User: How does this nanobody sit on its target, an MBL fold metallo-hydrolase from Streptomyces?

Target: MAGVRPARGTRRRPRPRQAQHARRRVPSPRVPSRRPLRIGPFTVGTRLLPHFVPNAGLRISTPDAVLVYTGDTGPSEDIPRLAEGADLFLSEATYVHRVPSPGDAPYLLTARLAGEYARQAGAARLLLTHLWPGTDTGAALEAAGEAFAGSLDIAAPDLVVDL

Starting design: EVQLVESGGGLVQAGGSLRLSCAASGRTISTYDLGWFRQAPGKERTFVARIYAKDGSTYYADSVKGRFTISRDNAKNTVYLQMNSLKPEDTAIYYCAALDGSSVLVIKYYWGQGTQVTVSS

In silico complex, binder last:
Amino acid sequence: MAGVRPARGTRRRPRPRQAQHARRRVPSPRVPSRRPLRIGPFTVGTRLLPHFVPNAGLRISTPDAVLVYTGDTGPSEDIPRLAEGADLFLSEATYVHRVPSPGDAPYLLTARLAGEYARQAGAARLLLTHLWPGTDTGAALEAAGEAFAGSLDIAAPDLVVDL
Amino acid sequence: EVQLVESGGGLVQAGGSLRLSCAASGRTISTYDLGWFRQAPGKERTFVARIYAKDGSTYYADSVKGRFTISRDNAKNTVYLQMNSLKPEDTAIYYCAALDGSSVLVIKYYWGQGTQVTVSS
Repeated sequence: MAGVRPARGTRRRPRPRQAQHARRRVPSPRVPSRRPLRIGPFTVGTRLLPHFVPNAGLRISTPDAVLVYTGDTGPSEDIPRLAEGADLFLSEATYVHRVPSPGDAPYLLTARLAGEYARQAGAARLLLTHLWPGTDTGAALEAAGEAFAGSLDIAAPDLVVDL
Repeated sequence: EVQLVESGGGLVQAGGSLRLSCAASGRTISTYDLGWFRQAPGKERTFVARIYAKDGSTYYADSVKGRFTISRDNAKNTVYLQMNSLKPEDTAIYYCAALDGSSVLVIKYYWGQGTQVTVSS
């Protein structure tokens, strides 16, 4: 679990002013200006997701498969858009049902919400990662599985998924 | 092994409807997640719709939501795609796919050979 200690001082820093963008955009086309990258046989798309330090979720495509990885993130409607139709959706799920600290809640996911996002995205498979140490993994699977009907499991070191 | 054969494609005017069928053989499909994908000329194959074996829930790509309906008939070992309000942008080869739901660690689709859908304006 790399980087799992968020910076939460006794006093919260002022938040960046981003929150309420959903309406006007803009203009505009909502299409990001960033073009997907091609790296060998892979096409890689990205989308900025909310975290204590800005994080890019990834959509990695080949002709045969689509993998999406959220990275560390809090709740965002962009997650199911990023993960649309993914064959494998790898989502952080730091807690099971609830992020204990209200100050951290915008920046971390639960297993229950990861399952809901997998359902909304129509993913084929869900892997949960980035669980807080000591988390009941059975409870995490149960919570995600209440929302998501596809197969799911917990990611582990040395896990191999054949795509 | 599962073999999948699509049928029901053809030429249709914009605004029209088609129903695709995908007959499976070799194994029953009742425990498989089933889906439809499509590939337009010069483009990558993209997801269209999925139906999950566990509870029969469905999901649709935004581009077809409200116009397409996936369904399955386990007794006939067949999955369907009802396509209404067709647009020229729906022109593609449509592929049926089956995915064994028993393991997250092996994501192996069984694919049909595809059926052409052409929507003329």

Reply: Every structure and outcome here is computed, with no binding measurements behind it. Numbering runs sequentially along each chain, not by an antibody scheme.

The nanobody's CDR3 lies across the target's strands around Arg125 and pairs backbone to backbone with target Asp162. From CDR1, Asp33 forms a salt bridge with that arginine. CDR2 covers the target's loops around Gly122 and Ala149, while framework residues Phe47 and Asp62 meet target Gly85 and Glu84, respectively.

User: Tyrosine in place of Ile107, in CDR3, would impair recognition of the target. True?

Reply: True, predicted recognition is severely impaired. Ile107 nestles against the target's Asp87, Leu88, Arg125, Val161 and Leu163, and its backbone pairs with Asp162. The mutant has no reliable placement on the target. A long, polar-tipped ring probably fits this largely hydrophobic spot poorly.

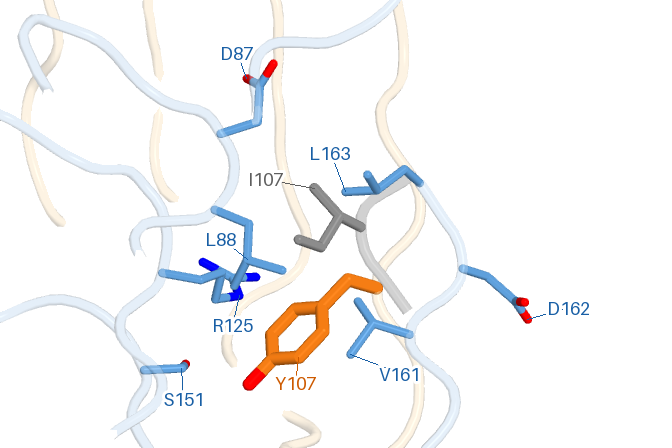
Tyrosine in place of Ile107, with the old side chain gray, the new one orange and target residues, including Leu88, Val161 and Leu163, blue. Dashes in these pictures mark polar contacts in a single prediction; a bond that most other predictions lack is treated as absent in the text.

User: True or false: a mutant with threonine in place of Tyr109, also in CDR3, would outperform the current lead.

Reply: False, it is predicted to fall far short. Tyr109 rests against target Asp87 and hydrogen-bonds to it, whereas the mutant yields no trustworthy complex. Threonine keeps a hydroxyl but probably lacks the reach.

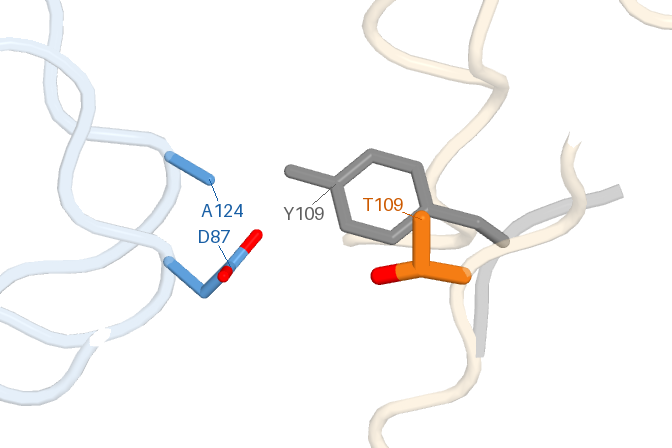
Threonine in place of Tyr109, with target Asp87 and Ala124.

User: Does the nanobody bind better with aspartate in place of Tyr52, in CDR2?

Reply: No, much worse in the prediction. Tyr52 lies on the target's Phe148, Ala149 and Gly150 and hydrogen-bonds to the backbone of Gly122 and Ala123. With aspartate, the binding position becomes uncertain. A short, charged group seems unable to both cover one loop and reach the other.

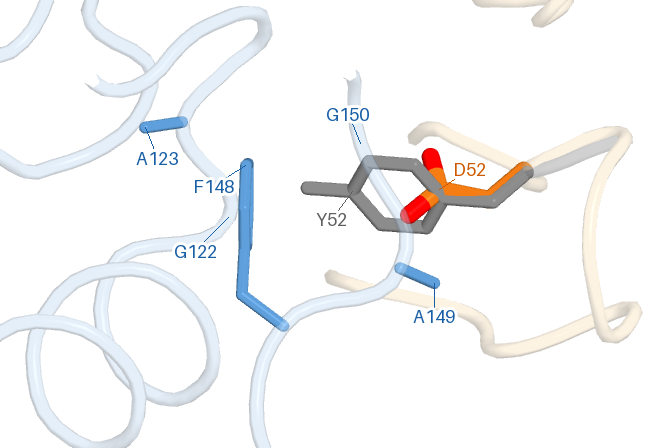
Aspartate in place of Tyr52, with target Gly122, Ala123 and Phe148 to Gly150.

User: Would binding be better or worse with tyrosine in place of Val104, in CDR3?

Reply: Far worse, the prediction suggests. Val104 fits against the target's Arg125, Leu127, Ser151 and Asp153. Tyrosine keeps the last two and adds Leu152, but leaves Arg125 and Leu127. The nanobody also loses Asp33's salt bridge and Ile107's contact with target Asp87, so the extra bulk may unseat its neighbors.

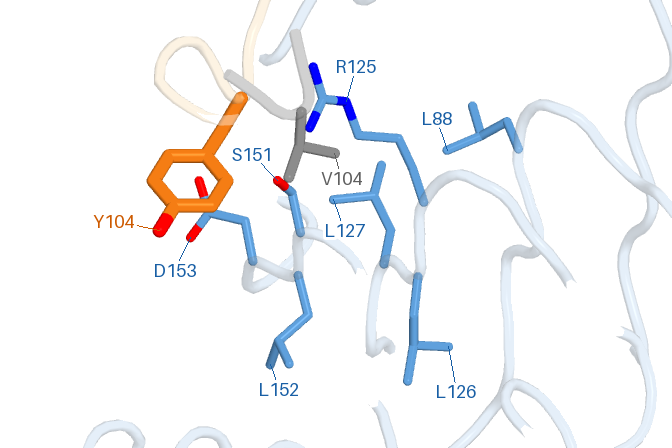
Tyrosine in place of Val104, with target Arg125, Leu127 and Ser151 to Asp153.

User: Give me a call on glutamate in place of Tyr52: keep, cut, or indifferent?

Reply: Cut; predicted binding worsens sharply. Glutamate is longer than aspartate, yet again no dependable arrangement emerges. Both acids likely suffer from putting charge where the ring covers the target's uncharged Phe148 to Gly150.

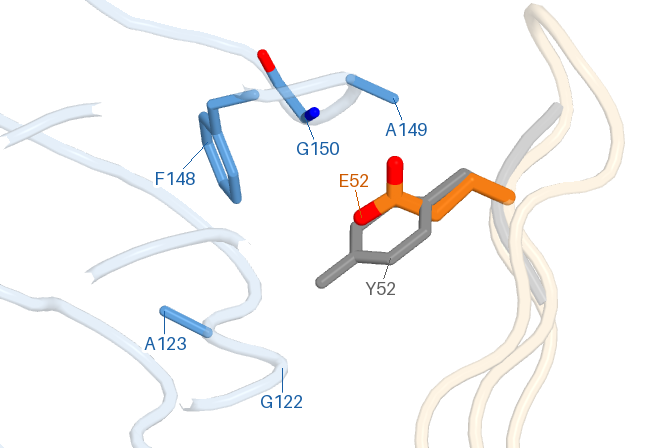
Glutamate in place of Tyr52, with target Gly122, Ala123 and Phe148 to Gly150.

User: Could you check whether arginine in place of Ile107 gives the target a stronger partner?

Reply: No, a weaker one is expected. Arginine leaves isoleucine's hydrophobic seat and only grazes target Arg125 and Asp162. Nanobody Val104 gains a backbone hydrogen bond to Arg125, but Asp33 and Asp100 lose their bonds to it, and Leu105 no longer pairs with target Asp162. Like tyrosine, arginine seems too long and polar here.

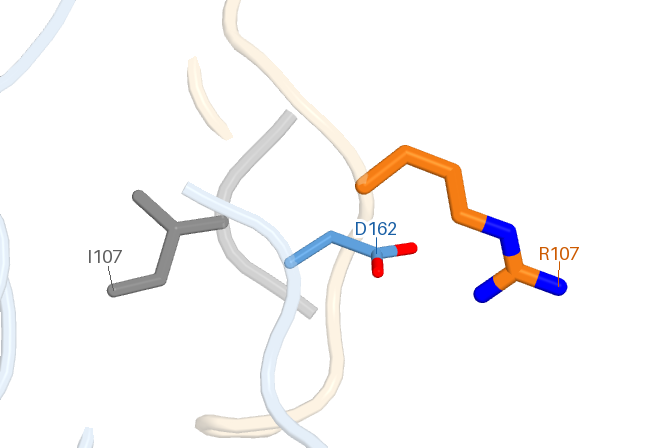
Arginine in place of Ile107, with target Asp162.

User: Glycine in place of Ser103, in CDR3, would impair recognition. True?

Reply: Not true; predicted recognition improves, and this mutant becomes the current lead. Ser103 only brushes target Arg125, whereas Gly103 hydrogen-bonds to it through the backbone. Glycine allows backbone angles that other residues resist, which may let the loop turn toward the arginine.

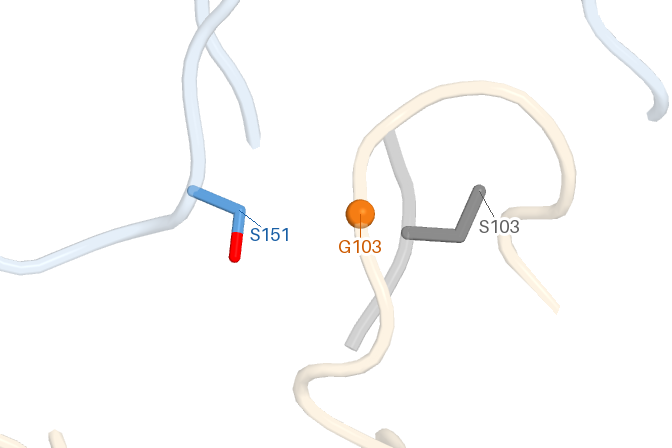
Glycine in place of Ser103, with target Ser151.

User: True or false: adding tyrosine in place of Asp100, in CDR3, would beat the current lead.

Reply: False, it is predicted to do far worse. Asp100 hydrogen-bonds to target Arg125 through its backbone, which tyrosine could in principle do too, yet the mutant has no convincing placement. That contact alone doesn't explain the loss.

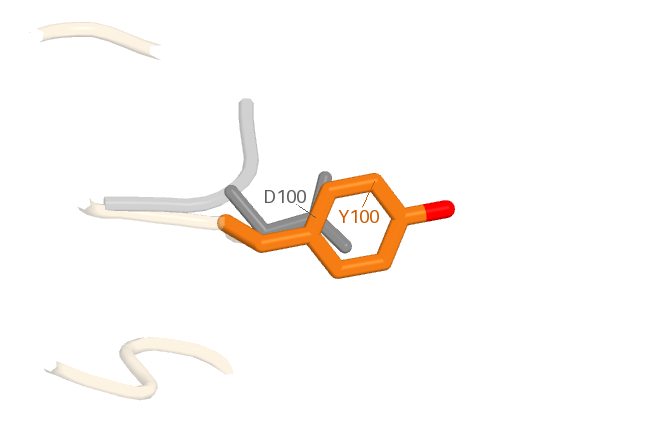
Tyrosine in place of Asp100, with no target residue near enough to draw.

User: Is binding better with serine in place of Ala53, in CDR2?

Reply: No, predicted binding is about the same, so alanine stays. Neither residue makes consistent contact with the target, and the added hydroxyl apparently has little to offer or disturb.

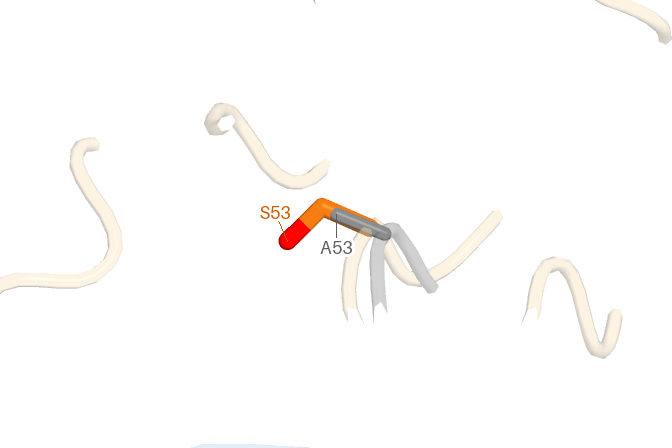
Serine in place of Ala53, with no target residue within drawing range.

User: Better or worse with alanine in place of Asp100?

Reply: Much worse, as modelled. The complex is again unresolved, so the backbone bond to target Arg125 cannot be confirmed. Since small and large replacements both fare badly, aspartate's side chain may help shape CDR3, or its charge may suit the nearby arginine.

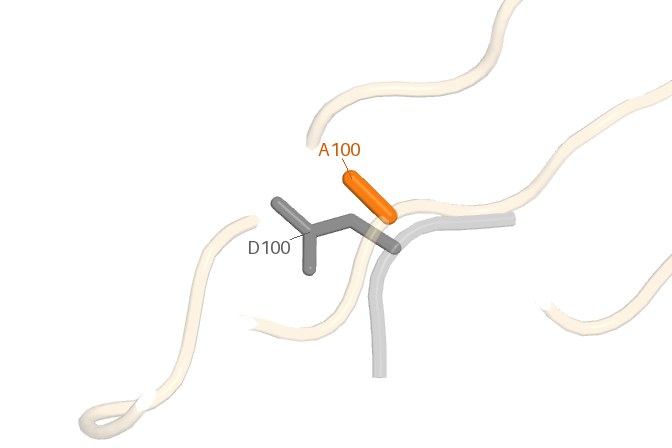
Alanine in place of Asp100, with no target residue close enough to show.

User: Keep, cut, or indifferent on glutamate in place of Tyr109?

Reply: Cut; expected binding drops steeply, with no credible docked position. Glutamate would trade a hydrogen-bond donor for a negative charge beside target Asp87. Taken with threonine, this suggests the position needs both tyrosine's reach and its hydroxyl.

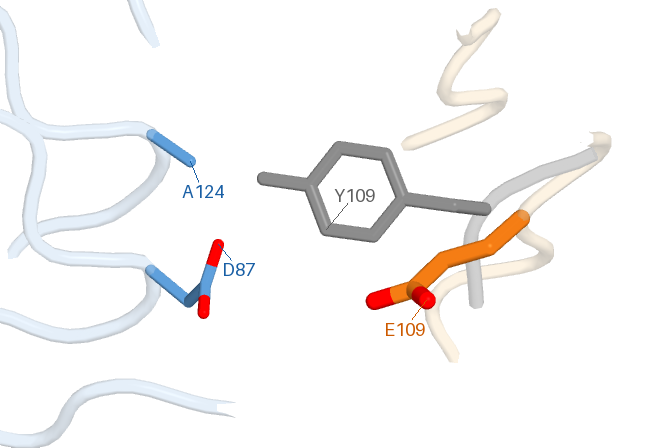
Glutamate in place of Tyr109, with target Asp87 and Ala124.

User: Could you check whether leucine in place of Gly101, in CDR3, makes a stronger partner?

Reply: No, a far weaker one is predicted. Gly101 makes a backbone hydrogen bond to target Ser151, while the mutant cannot be placed with any certainty. Leucine may crowd this close approach or resist the bend that glycine permits.

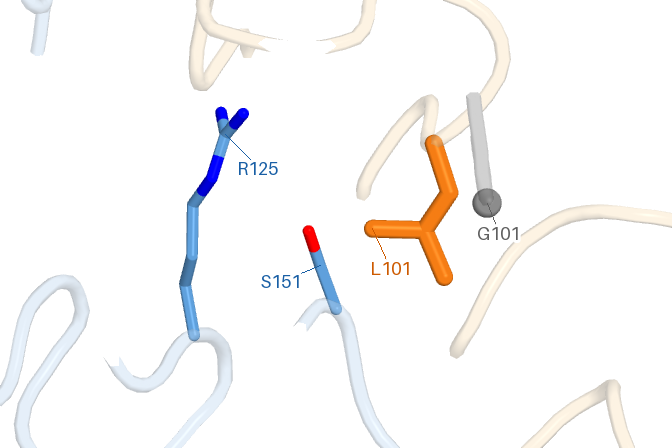
Leucine in place of Gly101, with target Arg125 and Ser151.

User: Valine in place of Tyr59, in CDR2, would impair recognition. True?

Reply: Not true; recognition is predicted to improve, making this the current lead, with Gly103 retained. Tyr59 leans on the target's Glu84, Gln120, Ala121 and Gly122, but valine touches only Gly122. Nanobody Lys54 also loses a hydrogen bond to the backbone of target Gly145. These losses don't explain the gain, though a smaller side chain might ease crowding.

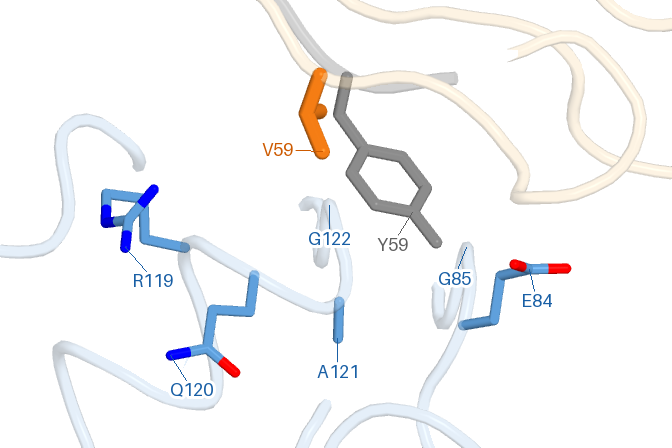
Valine in place of Tyr59, with target Glu84 and Gln120 to Gly122.

User: True or false: glutamate in place of Leu99, in CDR3, would outperform the current lead.

Reply: False, it lags far behind in the prediction. Leu99 lies against target Arg125. An acid might seem a natural partner for arginine, but the mutant gives no reliable complex. Leucine's nonpolar surface probably matters more than another negative charge.

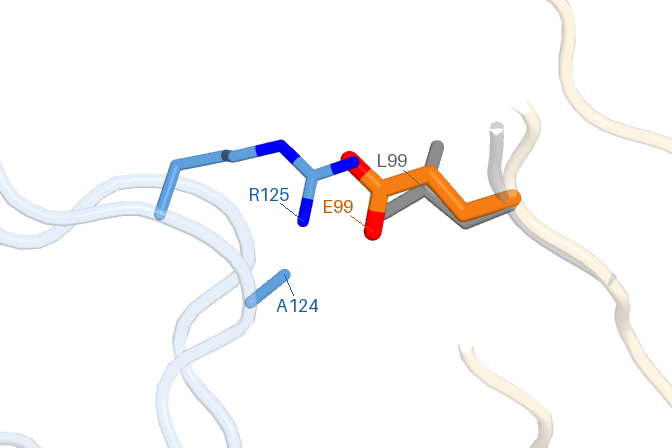
Glutamate in place of Leu99, with target Ala124 and Arg125.

User: Does it bind better with isoleucine in place of Leu105, in CDR3?

Reply: No, about the same by prediction, so leucine stays. Both touch target Leu159 and pair with the backbone of Asp162, although the mutant loses nanobody Val104's contact with target Asp153. Either hydrophobic shape seems to serve.

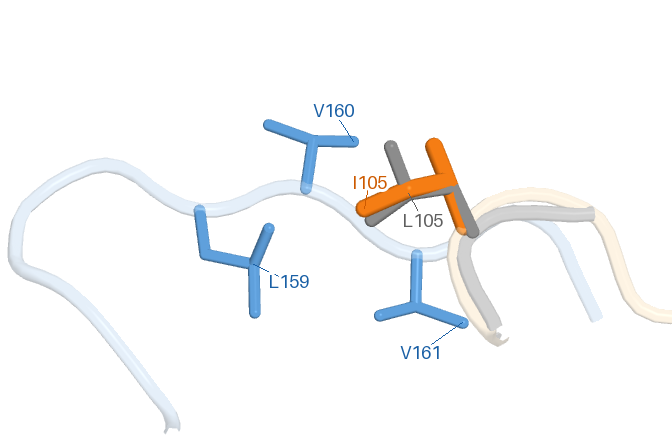
Isoleucine in place of Leu105, with target Leu159, Val160 and Val161.

User: Would binding be better or worse with asparagine in place of Asp33, in CDR1?

Reply: Worse, going by the prediction. Asparagine is similar in size but neutral, and the salt bridge to target Arg125 gives way to a faint touch on Gly150. Nanobody Val106 gains contact with target Asp162, but Leu99 and Asp100 both lose hold of Arg125. The charge may position that arginine for its other partners.

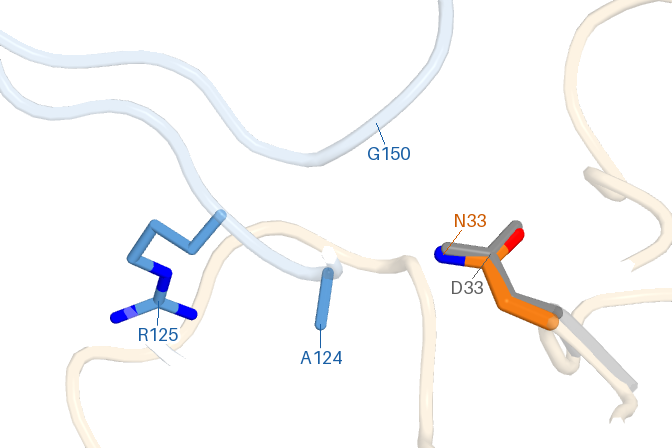
Asparagine in place of Asp33, with target Ala124, Arg125 and Gly150.

User: What is the call on aspartate in place of Leu99?

Reply: Cut; computed binding is much worse. Leucine's contact with target Arg125 is given up, and no dependable arrangement replaces it. Both acids may be hard to bury here, especially with the nanobody's Asp33 already engaging the arginine.

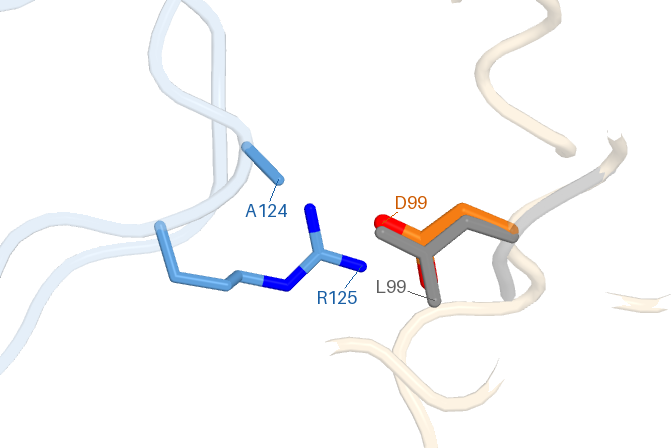
Aspartate in place of Leu99, with target Ala124 and Arg125.

User: Could you check whether glycine in place of Asp55, in CDR2, gives a stronger partner?

Reply: No, the predicted partner is far weaker. Asp55 only skims target Ala149, and glycine makes no lasting contact. The nanobody shifts on the target, and its Val104 loses touch with target Asp153. So slight an original contact hardly explains this; aspartate may help hold CDR2 in shape.

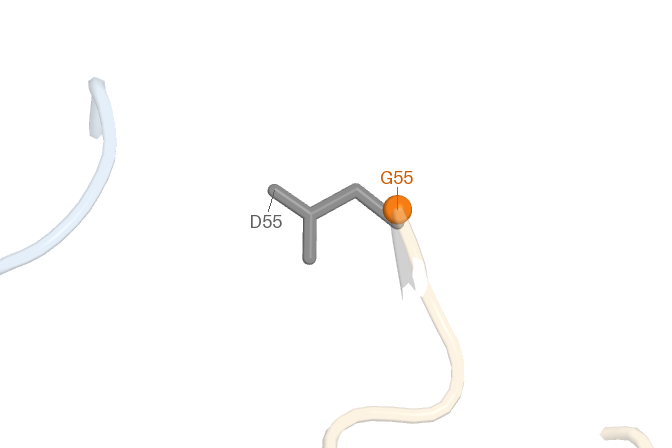
Glycine in place of Asp55, with no target residue near enough to appear.

User: Which design comes out best overall?

Reply: The one with glycine in place of Ser103 and valine in place of Tyr59. It is predicted to bind far better than the start, with a confidently modelled interface.

Final design: EVQLVESGGGLVQAGGSLRLSCAASGRTISTYDLGWFRQAPGKERTFVARIYAKDGSTVYADSVKGRFTISRDNAKNTVYLQMNSLKPEDTAIYYCAALDGSGVLVIKYYWGQGTQVTVSS

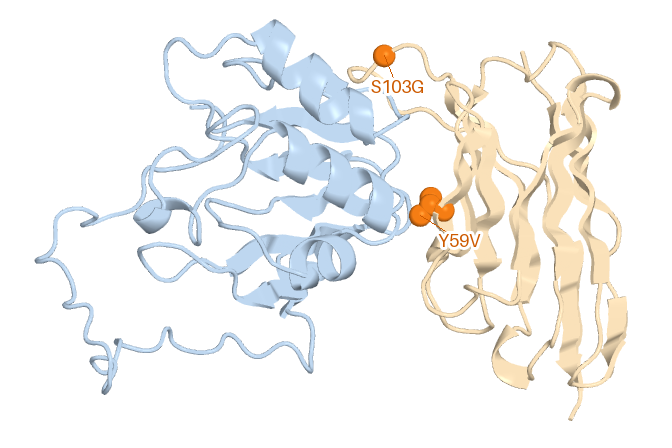
The final complex, with the target pale blue, the nanobody pale orange and the changes at positions 59 and 103 as orange spheres.

User: What does this target want from a binder?

Reply: The predictions favor surrounding target Arg125 with a negative charge at binder position 33, nonpolar leucine at 99, and backbone hydrogen bonds from Asp100 and Gly103. They favor compact hydrophobic side chains at binder positions 104 and 107, and leucine or isoleucine at 105, with the backbones of 105 and 107 paired to target Asp162.

On either side, they favor binder Tyr52 over the target's Phe148 to Gly150, and binder Tyr109 against target Asp87. Within the nanobody, glycine suits 101, valine beats tyrosine at 59, and Asp55 and Asp100 are worth keeping despite little direct side-chain contact.

They argue against acids at binder positions 52, 99 and 109, a short side chain at 109, added bulk at 100, 101, 104 and 107, and removing the charge at 33.